User: The target is a DsrE family protein, with this sequence: MAHTAHGTPRTAVLFALFGAPHQNDMLLSALRLAQAVLDRGARVAFWTCGDSTHLTRTGVGGELPRNYADWDRAYPSTARVIGDLMADHPGLIDWYVCHFCAEARGAADQIPEVRTRQPFLFMNHVRAADQALVMGRF

The starting nanobody is: QLQLVESGGGLVQAGGSMRLSCAASGFITNYVMGWHRQAPGKQRELVAKIVGGNEIYDDSVKGRFTISRDNTKNTVYLQMNSLKVEDTAVYYCAARSRDPFVLEEYWGQGTQVTVSS

Expert: Every structure and outcome here is a computed prediction, not a laboratory measurement.

User: With each chain numbered sequentially, do the binder edits Val51Lys, Asp99Gln and Phe101Leu together give stronger binding than the start?

Expert: No, predicted binding weakens greatly. In the start, CDR2's Val51 rests against target Asp88, while in CDR3 Asp99 forms a salt bridge with target Arg32 and Phe101 meets target Leu27 and Leu28. The variant cannot be placed reliably on the target, and no single edit can be blamed. The start remains the working design.

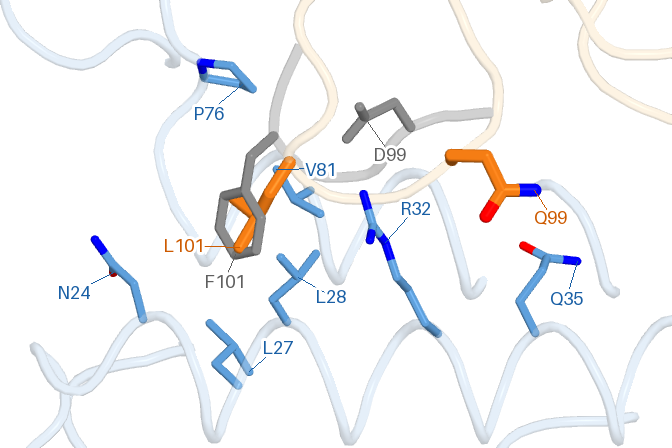
Phe101Leu and Asp99Gln are shown with target Leu27, Leu28 and Arg32, with old side chains gray, new ones orange and target residues blue. Only one of the repeated predictions is pictured each time, with dashes for its possible hydrogen bonds; the text follows the consensus of the predictions, so the two can differ.

User: Is Val51Ala favourable or unfavourable for binding?

Expert: Unfavourable, by prediction, so it is dropped. Alanine trims the side chain that leans on target Asp88, which may loosen the fit in this design. The variant's position is too uncertain to confirm that.

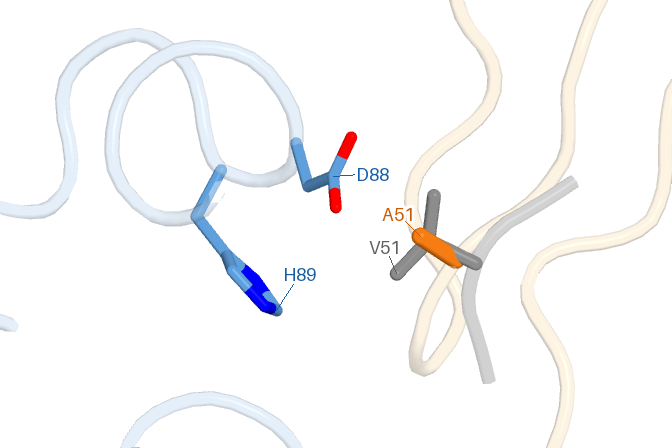
Val51Ala is shown with target Asp88 and His89.

User: How does Asp99Ile affect the thermodynamic favourability of binding?

Expert: It is predicted to go up. The salt bridge to target Arg32 disappears, and isoleucine only grazes that residue. However, binder Pro100 now lies against Arg32, and binder Phe101 gains target Thr78 and Val81. Giving up the charge pair may let CDR3 settle better against these helical residues. Asp99Ile joins the working design.

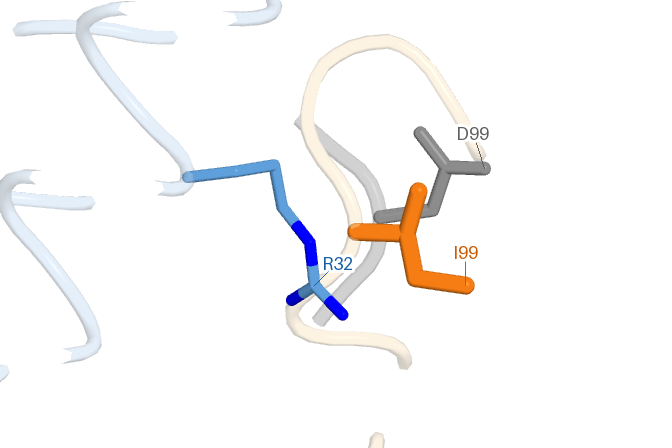
Asp99Ile is shown with target Arg32.

User: Do Gly53Asn, Asn54Arg and Phe101Ile together disrupt association with the target?

Expert: Yes, modelled association suffers, and none is kept. In CDR2, position 53 loses its faint contact with target Asp39, and position 54 trades a hydrogen bond to the target's Asp88 backbone for bonding and packing with His89. Ile101 meets target Leu28 instead of Leu27, Thr78 and Val81, while binder Val102 picks up target Arg73. Losing the aromatic ring is a plausible cost, but the edits' effects cannot be separated.

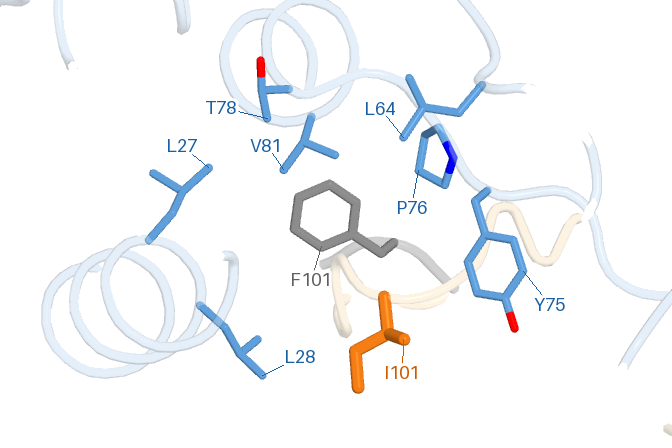
Phe101Ile is shown with target Leu27, Leu28, Thr78 and Val81.

User: Were the binder to carry Leu103Phe, how would it fare?

Expert: Likely on par with the working design. CDR3's Leu103 lies against Ala74 and Pro76 in a target loop, whereas phenylalanine finds no lasting partner. That suggests the leucine's contacts contribute little. The edit is not kept.

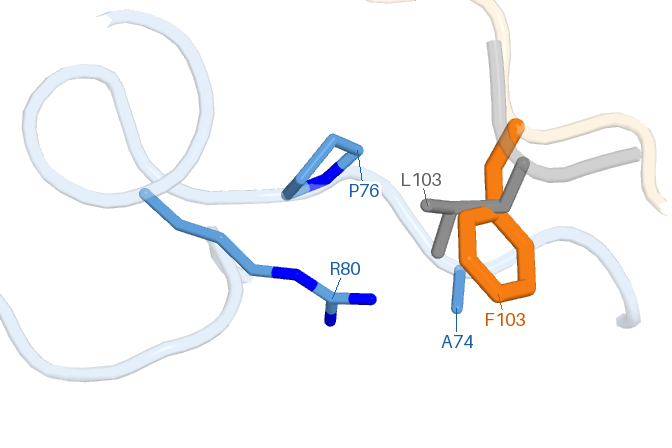
Leu103Phe is shown with target Ala74, Pro76 and Arg80.

User: Does Lys49Trp bring about stronger binding?

Expert: No, binding is expected to weaken. Lys49 in CDR2 forms a salt bridge with target Asp88, while tryptophan only brushes target Ala87 and Asp88. A large neutral ring apparently cannot stand in for the positive charge, so lysine stays.

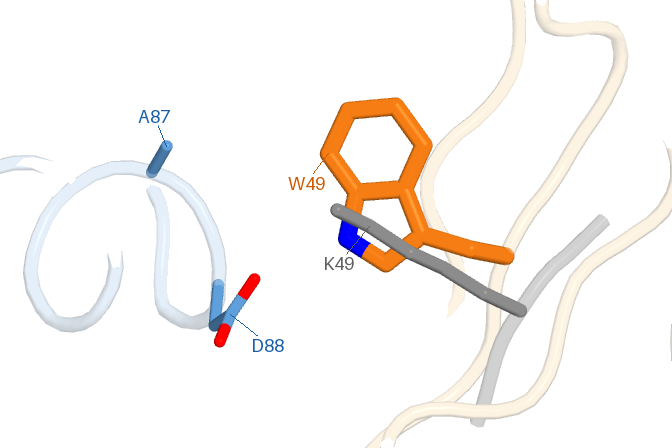
Lys49Trp is shown with target Ala87 and Asp88.

User: Is Leu103Pro favourable or unfavourable?

Expert: Neither; the prediction looks neutral. The contact shifts along the target loop, from Ala74 and Pro76 to Arg73 and Tyr75. Position 103 seems to tolerate quite different nonpolar shapes. The working design is unchanged.

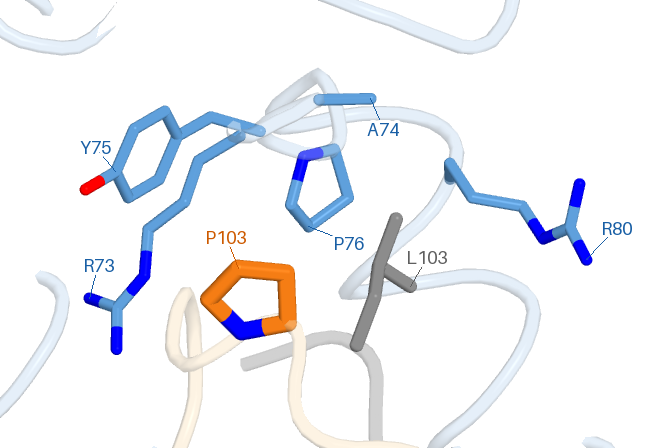
Leu103Pro is shown with target Arg73, Ala74, Tyr75 and Pro76.

User: What does Gly52Thr do to the favourability of binding?

Expert: Computed favourability is essentially unaffected. Gly52 in CDR2 hardly reaches target Asp39, and threonine supplies a side chain that rests against it. The added contact brings no evident benefit, so glycine stays.

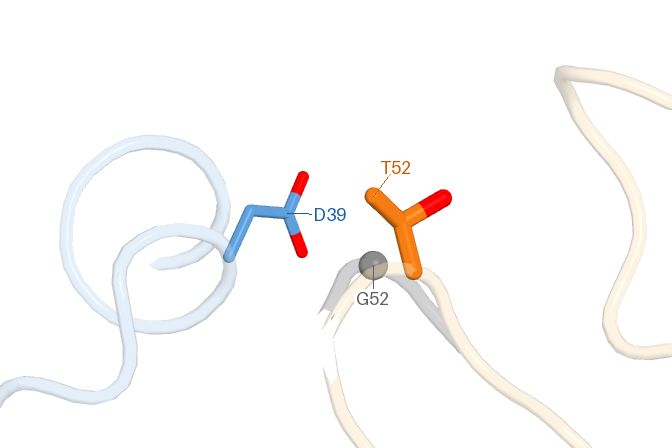
Gly52Thr is shown with target Asp39.

User: Does Phe101Val disrupt association?

Expert: Yes, predicted association weakens. Phenylalanine spans target Leu27, Thr78 and Val81, whereas valine merely skims target Leu28, Tyr75 and Pro76. Binder Val102 gains target Arg73, and binder Leu103 makes a backbone-to-backbone hydrogen bond with target Ala74, without making up the loss. This largely nonpolar patch probably needs the ring's reach and broad face. Phe101 stays.

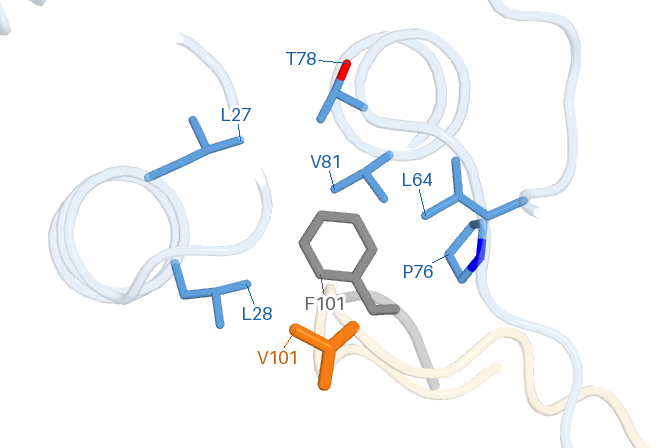
Phe101Val is shown with target Leu27, Leu28, Pro76, Thr78 and Val81.

User: How would a variant carrying Val51Ala, Ile56Val and Leu103Pro fare?

Expert: Likely better than the working design, and all three edits are carried forward. Ala51 only lightly touches target Asp88 and His89, where valine fits closely. In CDR2, Val56 keeps isoleucine's contact with target Pro90 but not with Asp88. Pro103 again moves to target Arg73 and Tyr75, and binder Asn54 gains packing against target His89.

The contacts do not clearly explain the gain. Alone, Val51Ala hurts the starting design and Leu103Pro is neutral, while Ile56Val is not seen separately, so the credit belongs to the combination.

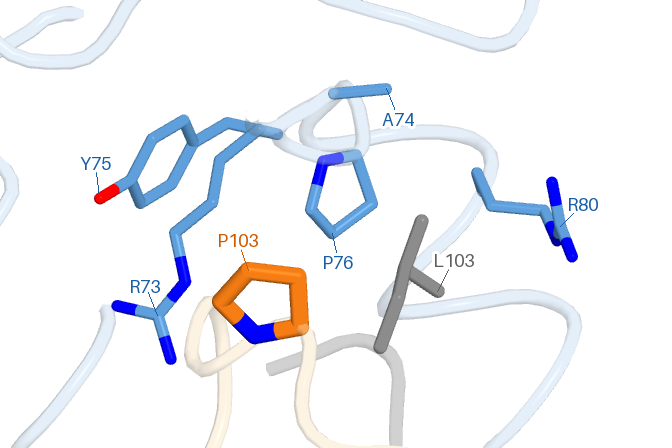
Leu103Pro is shown with target Arg73, Ala74, Tyr75 and Pro76.

User: Does Asn54Phe give stronger binding than the working design?

Expert: No, modelled binding weakens. Asn54 both lies against target His89 and hydrogen-bonds to it. Phenylalanine spreads over His89, Pro90 and Leu92 in that target loop, and binder Arg96 gains target Asp84, but the hydrogen bond is gone. The polar bond may be worth more than the extra nonpolar surface. Asn54 stays.

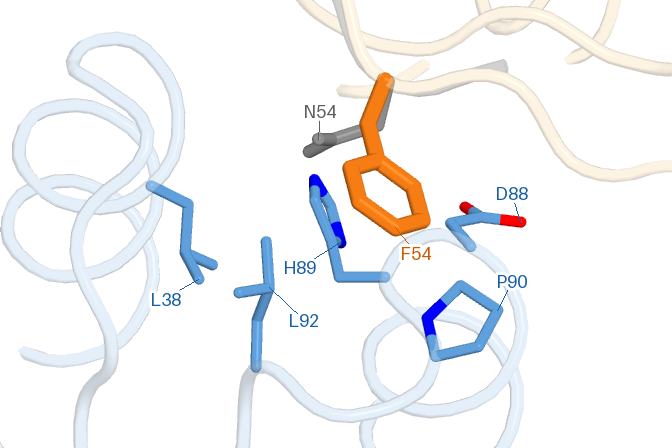
Asn54Phe is shown with target His89, Pro90 and Leu92.

User: Is Lys49Ala favourable or unfavourable for binding?

Expert: Strongly unfavourable in the prediction. Alanine cannot make the salt bridge to target Asp88, and no dependable bound arrangement emerges. Since both a bulky and a small neutral replacement do poorly, lysine's charge is probably what matters, and it is retained.

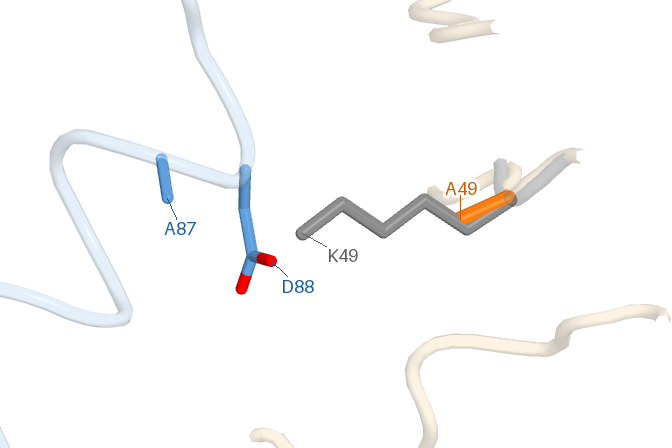
Lys49Ala is shown laid onto the earlier design's pose, with target Ala87 and Asp88.

User: How is the favourability of binding affected by Arg98Ser?

Expert: It is computed to go down. This CDR3 position keeps its backbone hydrogen bond to target Gln35 but loses its salt bridge with target Asp39. Binder Pro100 gains contact with Gln35, which apparently does not compensate for the missing charge pair. Arg98 stays.

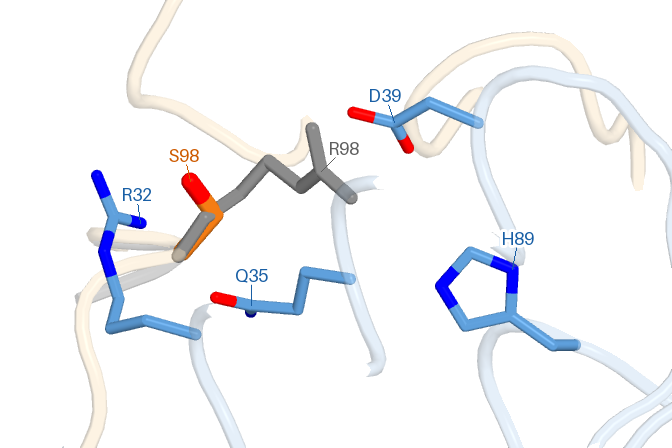
Arg98Ser is shown with target Gln35 and Asp39.

User: Does Gly53Ile disrupt the binder's association with the target?

Expert: No, association is predicted to improve. Gly53 has no consistent contact in the working design, whereas isoleucine settles against Asp39 on a target helix. Although aspartate is charged, its carbon atoms offer packing surface, and the branched side chain plausibly fills a gap beside them. Gly53Ile joins the working design.

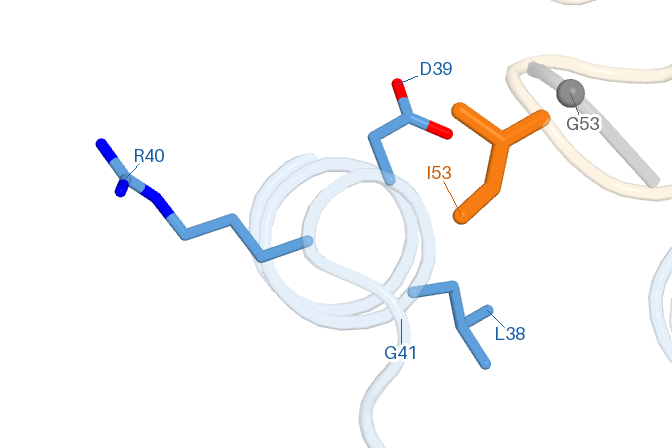
Gly53Ile is shown with target Leu38, Asp39, Arg40 and Gly41.

User: Were the binder to carry Ile53Val, Arg98Asn and Ile99Asp, how would it compare?

Expert: Likely far worse, so none is kept. Val53 replaces packing against target Asp39 with a hydrogen bond between their backbones. Asn98 still touches target Gln35 but loses the hydrogen bond to it and the salt bridge to Asp39. Asp99 regains its salt bridge with target Arg32, while binder Phe101 leaves target Thr78 and Val81 and picks up Leu28. Binder Asn54 also loses its packing against target His89. The ring's shift mirrors the one seen with Asp99Ile, though any of these edits may contribute to the decline.

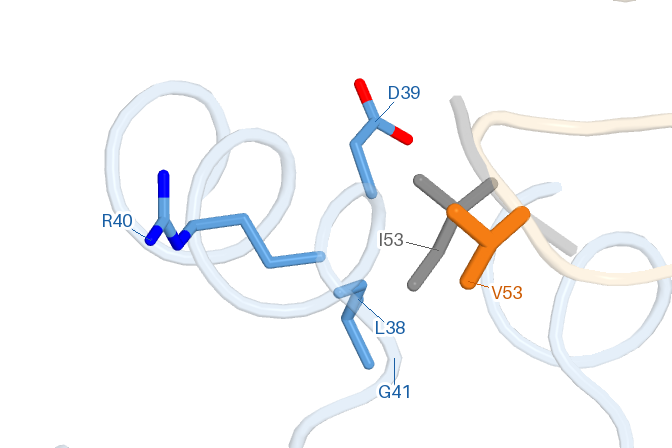
Ile53Val is shown with target Leu38, Asp39, Arg40 and Gly41.

User: Do Arg98Tyr, Pro100Leu and Phe101Ile bring about stronger binding?

Expert: No, expected binding weakens sharply, and the working design stands. Tyr98 lies against target Gln35 and Leu85 without arginine's salt bridge or backbone hydrogen bond. Pro100 fits against target Leu28, Leu31 and Arg32, whereas leucine makes only glancing contacts. Ile101 leaves the phenylalanine's patch and just grazes target Tyr75.

CDR2 changes too: Ile53 shifts its packing from target Asp39 to Arg40 and Gly41, bonding to the Asp39 backbone instead, while Ala51 and Asn54 lose their packing against target Asp88 and His89, respectively. The damage cannot be assigned to one edit.

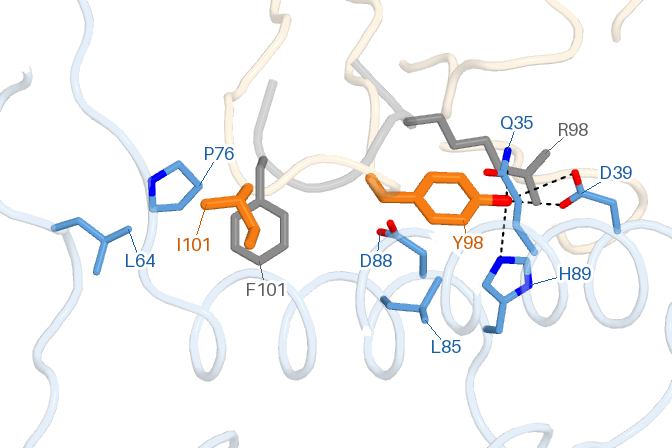
Arg98Tyr and Phe101Ile are shown with target Gln35, Asp39, Pro76 and Leu85.

User: Which design is best overall, and what does this target want from a binder?

Expert: The best carries Val51Ala, Gly53Ile, Ile56Val, Asp99Ile and Leu103Pro. It is predicted to bind far better than the start, with a confidently modelled interface.

Its sequence is: QLQLVESGGGLVQAGGSMRLSCAASGFITNYVMGWHRQAPGKQRELVAKIAGINEVYDDSVKGRFTISRDNTKNTVYLQMNSLKVEDTAVYYCAARSRIPFVPEEYWGQGTQVTVSS

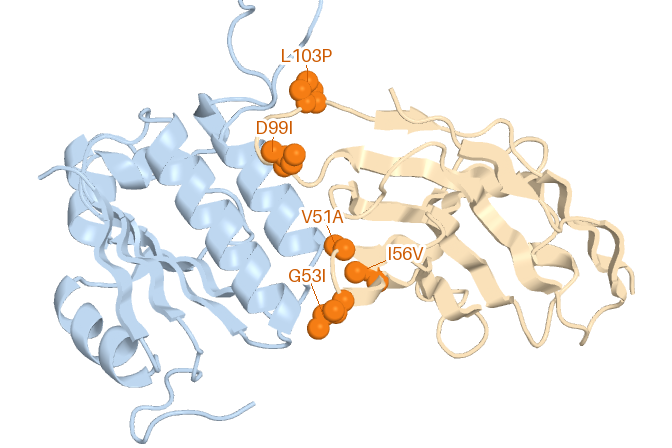
The final complex is shown with the target pale blue, the binder pale orange and side chains that differ from the start as orange spheres.

The predictions favour positive side chains facing the target's helical aspartates: binder Lys49 and Arg96 at Asp88, and binder Arg98 at Asp39. Single edits support Lys49 and Arg98, while Arg96's role rests on its modelled contact alone. They also favour close nonpolar packing from CDR3, with Pro100 against target Leu28, Leu31 and Arg32, and an aromatic Phe101 across target Leu27, Thr78 and Val81. Isoleucine is preferred to aspartate at binder position 99, possibly because it lets those neighbours settle.

In CDR2, the predictions favour Ile53 against target Asp39 and a hydrogen-bonding Asn54 at target His89. The smaller Ala51 and Val56 are supported only together with Pro103, while binder positions 52 and 103 tolerate the single edits tried. The changes to avoid are neutralising binder position 49 or 98, shrinking Phe101 to a branched side chain, and trading Asn54's hydrogen bond for nonpolar bulk.